# A minibinder against a Sphingomonas DUF4168 protein

The surface covered by the binder was a largely helical face of a DUF4168 domain-containing protein from an unclassified Sphingomonas, mixing hydrophobic side chains with arginines and reaching the C-terminal tail. All structures and binding effects described here were predicted by computation, and none was measured.

Target sequence: MAMTKCLIGPAAAFSAVVWPAAIPAQDAPLNPSYSQRDIHQYASALFEILAVRRVADGRLKAAPAAERPLIQRQAQTAMTTILAKHGLDEASFNRITAEVQRRPALRRDVRQQVMREGVGF

Starting binder, 63 residues: MSSSSSSSFSSLYDKATEVAYELLKEEIKEALKSNSSKYKPFIAIFKELFPDEFDELLEEIED

Backbone model:
């Protein structure tokens, strides 16, 4: 695996022409690079968190008021566990989320991976 | 769906929901236009998670 070359090479090989004009980022010209593995882990975590949300929402609708705090804490714990399983935490997940919302090329790559995960349901 | 919530539970839910909608919206629109059956399970999940947004997308496409 040529990971060191990937850290330097992506800007030179493919979309370097698109970058200089499209993203006048505030103060981060060296935007963090996300490998295919990083994108895969993020997309997988995203889908698993959404599945936890779906289950938790259904449980909350059916639950007495006294049980709702437990259901919410169980869902929060499951989401945190999912993040850790994928090498993430809440801060890093939110950071990648903000980058996905800000960077069209990253957003496209994550979207494609999320579509792959959704088909595997 | 409440936007006024400030708990950490709500923050992770809101962030995940927001990005999932943005990522999937264009792909769902294309899948609905193509009438492809291979995306039907994915469309069903999207509709379950985003029922109001799904109805809006259907209205945009059924012209």

The starting binder could not be placed reliably on the target. Each round mutated the template, meaning the best design so far, and was compared with it.

## Helix 2 and the N-terminal segment

Round 1 introduced E48K in binder helix 2, and predicted binding was stronger. A defined complex emerged, with K48 lying against target F121 and its backbone hydrogen-bonding to target R54. With no reliable earlier pose to compare, the reason remained uncertain. The mutant became the template.

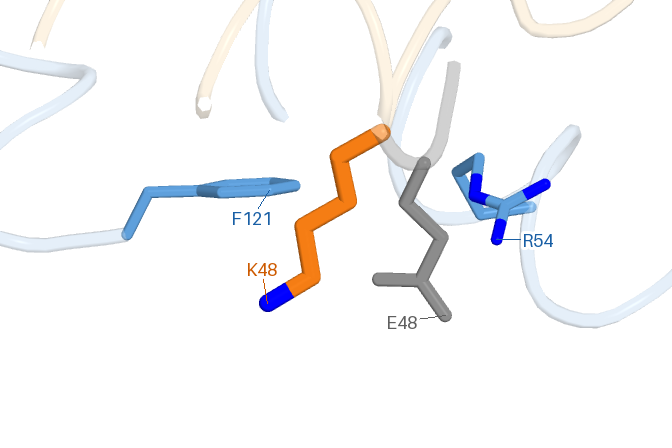
E48K near target R54 and F121, with the old side chain gray, the new one orange and target residues blue. Here and below, any dashes link polar atoms that lie close in one sampled model; some don't hold up in repeat predictions, and the text doesn't count them.

Round 2 paired F9W with Y13G, which was expected to enhance affinity. Binder F9, in the N-terminal loop, had touched target A75, Q76 and M79. The larger tryptophan left M79 but also reached R53, A56, L60 and Q72. In helix 1, glycine gave up the tyrosine's hydrogen bonds to target R53 and D57, while binder D14 gained a salt bridge to R53. Both mutations were kept, their contributions unresolved.

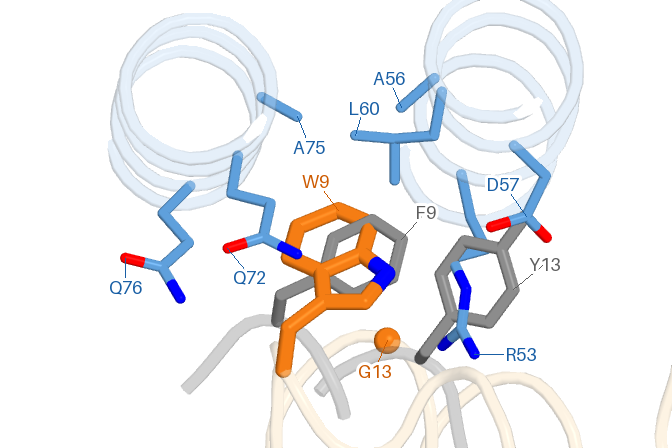
F9W and Y13G, the old binder overlaid on the new pose, with target R53, D57, L60 and Q76.

In round 3, I45M in helix 2 was predicted to be beneficial and joined the template. Methionine retained the isoleucine's contacts with target F47 and G118 but not F121. Its flexible, unbranched chain may have fitted better, though the contacts showed no evident gain.

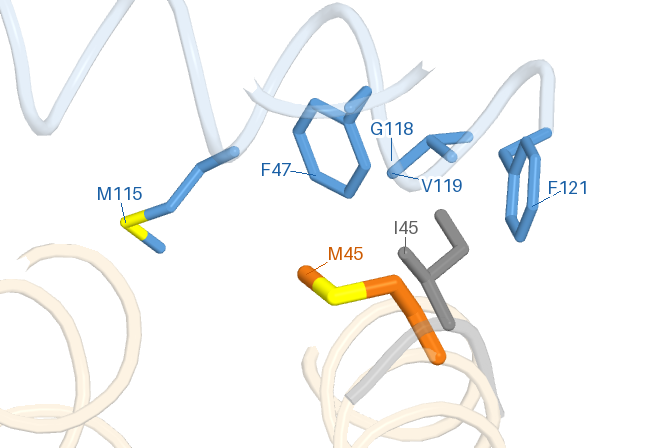
I45M beside target F47, G118 and F121.

## Helix 1 and its surroundings

Round 4 tested G13F, and predicted binding was weaker. Where glycine had only grazed the target, phenylalanine pressed against R53 and M79. Binder L12 lost target I49 and M79, suggesting that the ring crowded out its neighbor. G13 stayed.

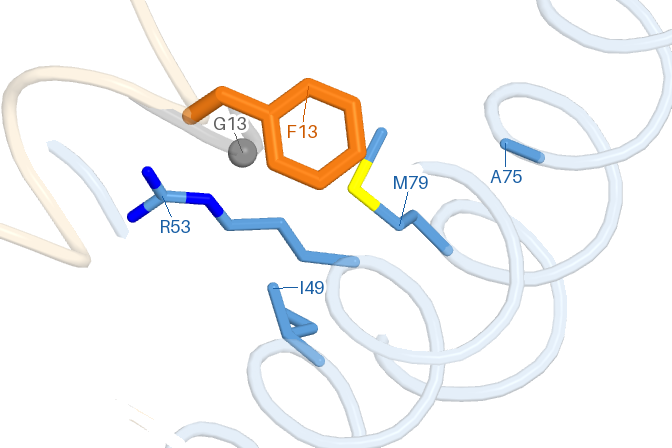
G13F with target I49, R53 and M79.

Round 5 combined K15P and V19T, a pair predicted to be strongly deleterious. Binder K15 had rested on target N94, and V19 on target L46 and T97; the mutant had no dependable pose. Proline could have disrupted helix 1, and threonine made a hydrophobic contact more polar. Either might have been responsible, and both were dropped.

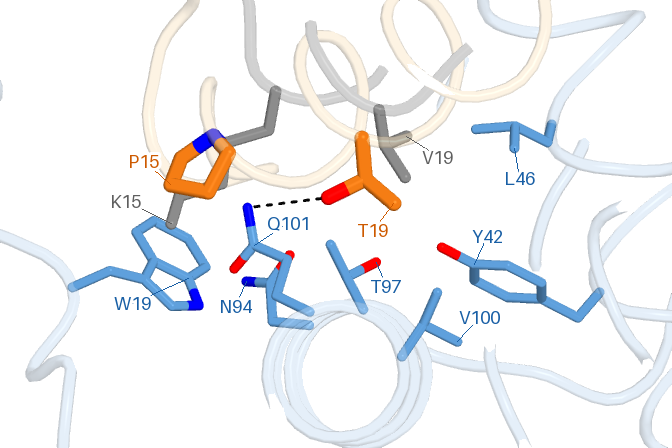
K15P and V19T near target L46, N94 and T97.

Round 6 made L12V, L24A and F42V, together expected to reduce affinity. The shorter V12 kept target I49, L83 and F93 and touched E90, but lost M79. A24 no longer reached target V114, while V42 in helix 2 kept target M115 and added G118. Smaller side chains probably filled the interface less well overall. The template was unchanged.

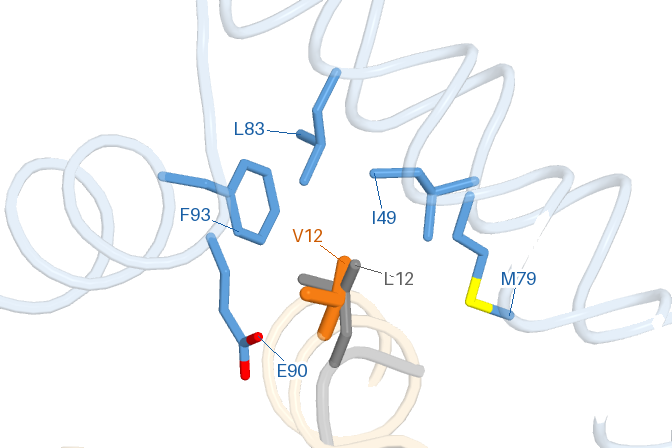
L12V among target I49, M79, L83, E90 and F93.

## The region around target R53 and R54

Round 7 placed P51R in binder helix 3 and was predicted to be neutral. Proline had leaned on target R54, whereas arginine found no lasting partner, so that contact appeared dispensable. The mutation was not adopted.

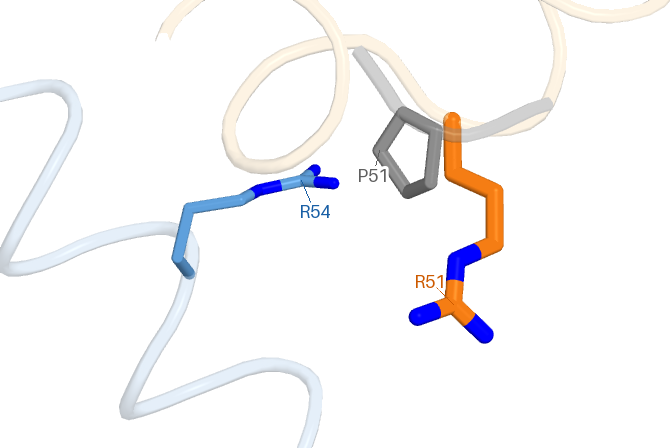
P51R near target R54.

With G13P and P41I in round 8, predicted binding was much weaker. P13 contacted target R53 and M79, and I41 settled on target V119, which proline had only brushed. However, binder L12 and A16 lost target I49, and V19 lost target L46. Proline may have distorted helix 1, but its effect was not isolated. Neither mutation was kept.

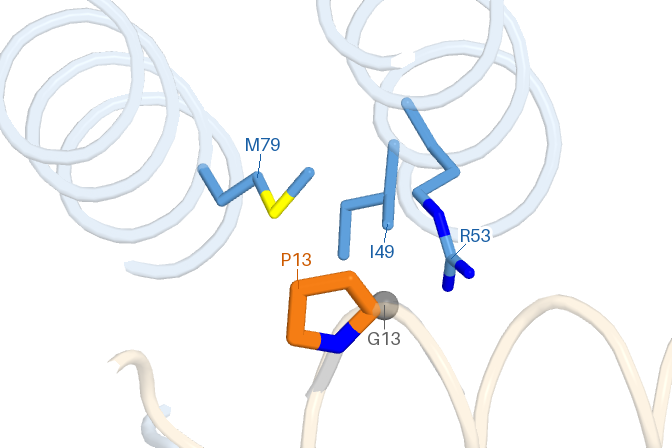
G13P with target I49, R53 and M79.

Round 9, T17I, left predicted binding essentially unchanged. Binder T17 had skimmed target L50 and R53; isoleucine sat against both and reached R54, while binder P51 lost R54. Extra hydrophobic contact here brought no evident benefit, and the template stood.

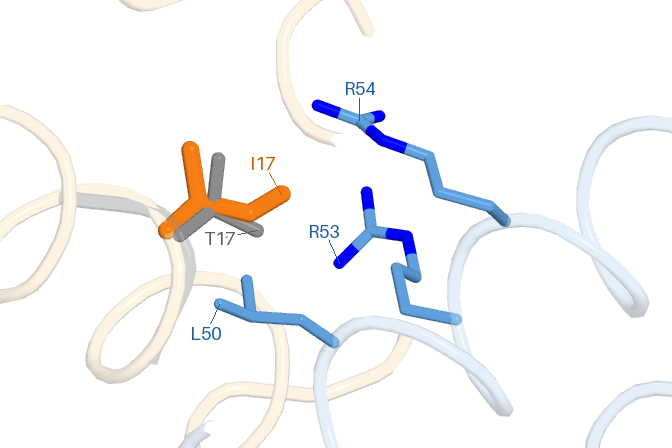
T17I beside target L50, R53 and R54.

## Along the length of helix 1

In round 10, L23K was expected to reduce affinity sharply. Binder L23 had lain against target R107 and R111, and with lysine the complex could no longer be modelled reliably. A positive charge between arginines was a plausible cause, as was the loss of leucine's hydrophobic surface. L23 was retained.

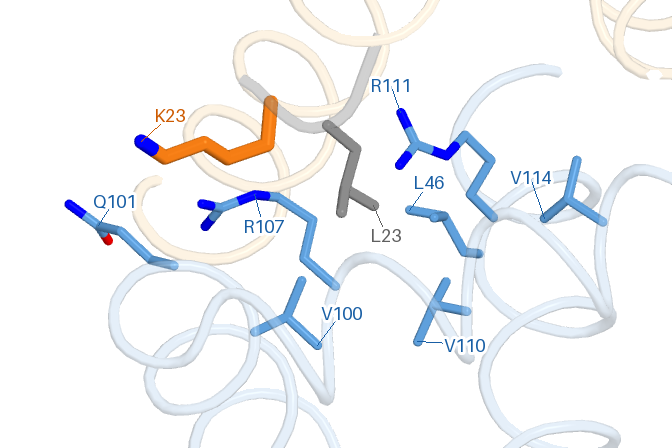
L23K among target R107, V110, R111 and V114.

Round 11 brought S10N, S11T and T17N, jointly predicted to be beneficial. Binder S10, just before helix 1, had made only glancing contact. N10 hydrogen-bonded to target R53 through side chain and backbone, and rested on target M79. T11 and N17 remained marginal contacts, like their predecessors. N10 was thus the likeliest contributor, though never tested alone. All three entered the template.

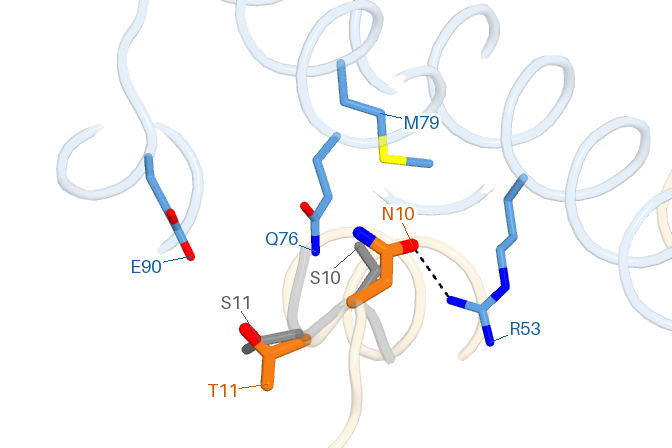
S10N and S11T with target R53, Q76, M79 and E90.

## The hydrophobic patches at target F93 and the tail

Round 12 combined L12S, F42Y and L49A, and predicted binding was far weaker. Binder L12 had nestled among target I49, M79, L83 and F93; serine kept F93 and hydrogen-bonded to E90. Binder A49 lost the leucine's contacts with target F47 and L50, while binder Y42 added target V119. Lost hydrophobic burial probably outweighed the gains, and the set was discarded.

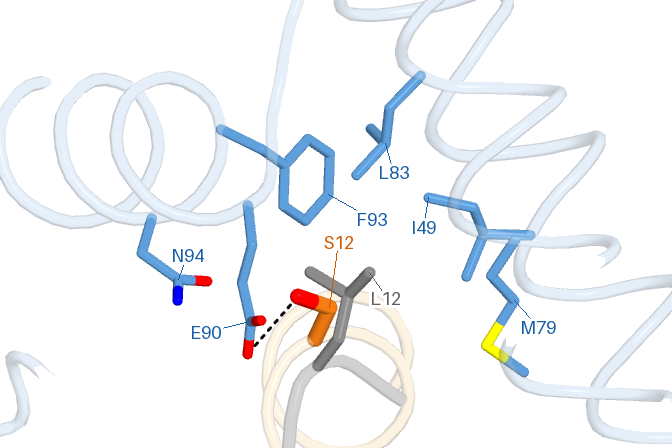
L12S with target I49, M79, L83, E90 and F93.

Round 13 tried L12S alone, which was predicted to be strongly deleterious. Serine only skirted the patch that leucine had filled, and binder L23 and M45 also lost contacts. This mutation was therefore sufficient for a large predicted loss, and L12 stayed.

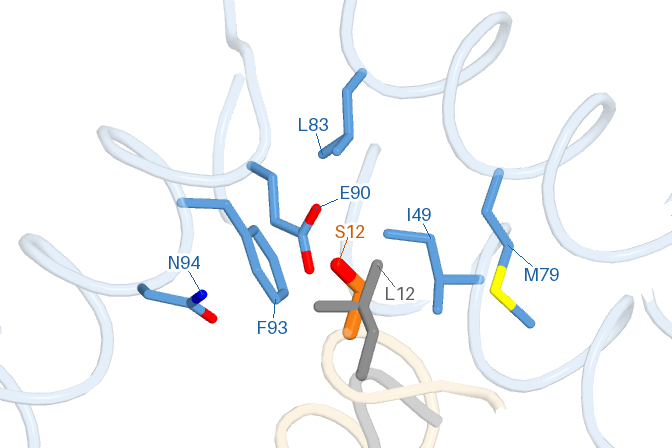
L12S facing target I49, L83 and F93.

The mutations of round 14, S4F and F42Y, were expected to enhance affinity. Binder position 4, in the N-terminal loop, had no persistent target contact either way. Binder Y42 kept the phenylalanine's contact with target M115 and extended to V119, although binder M45 lost target F121. The contacts pointed to tyrosine without proving its role. Both mutations were carried forward.

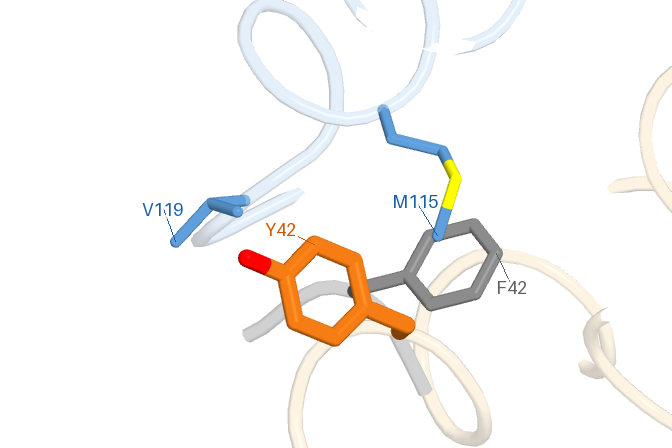
F42Y beside target M115 and V119.

Round 15 applied L12S to this new template, and predicted binding was weaker, plainly but less severely than before. Serine again made only faint contact with target I49, L83, E90 and F93, apparently too small and polar to replace leucine. It was rejected.

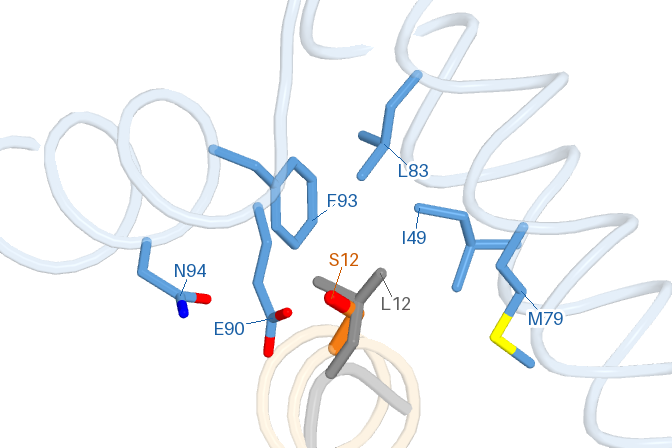
L12S near target I49, M79, L83 and F93.

Round 16 paired G13L with L49A and was predicted to be strongly deleterious. Binder L13 pressed on target I49, R53 and M79, while binder A49 lost target F47, L50 and F121. The pose shifted, and binder W9 left target R53, A56 and L60. Crowding at position 13, a gap at 49, or both could have been responsible. Neither was kept.

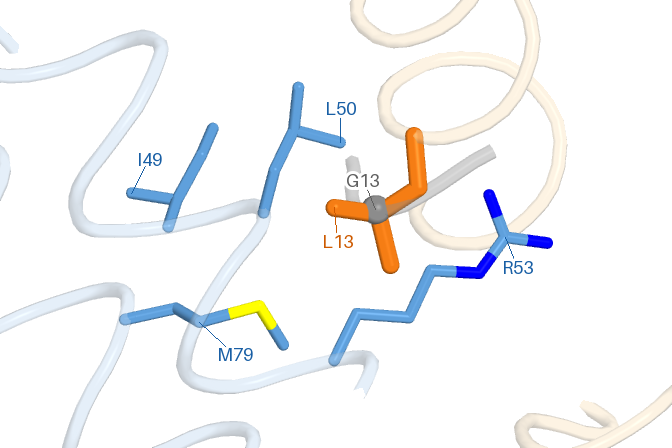
G13L with target I49, L50, R53 and M79.

## The whole interface

The best design was the template from round 14, carrying S4F, F9W, S10N, S11T, Y13G, T17N, F42Y, I45M and E48K. Its interface was modelled with confidence, and its predicted binding was far stronger than that of the start.

Final binder: MSSFSSSSWNTLGDKANEVAYELLKEEIKEALKSNSSKYKPYIAMFKKLFPDEFDELLEEIED

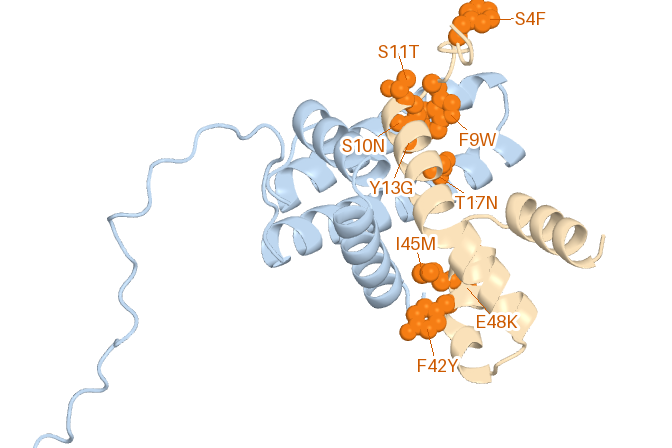
The final complex, with the target pale blue, the binder pale orange and side chains differing from the start as orange spheres.

The predictions favored hydrophobic side chains along binder helix 1, most clearly leucine at 12, against target I49, M79, L83 and F93, and leucine at 23, against target R107 and R111. Binder V19 and L24 covered target L46 and V114, and W9 spread between target L60 and Q76. In helix 2, the favored design set Y42, M45, K48 and L49 against target F47, L50 and the stretch from M115 to F121. Polar partners for target R53 came from binder N10 and D14. Binder positions 17 and 51 tolerated change.

The predictions disfavored serine at binder position 12, lysine at 23, and each enlargement of G13 tried. Proline within helix 1 and smaller side chains at 24 and 49 also looked worth avoiding, though these were tested only alongside other mutations.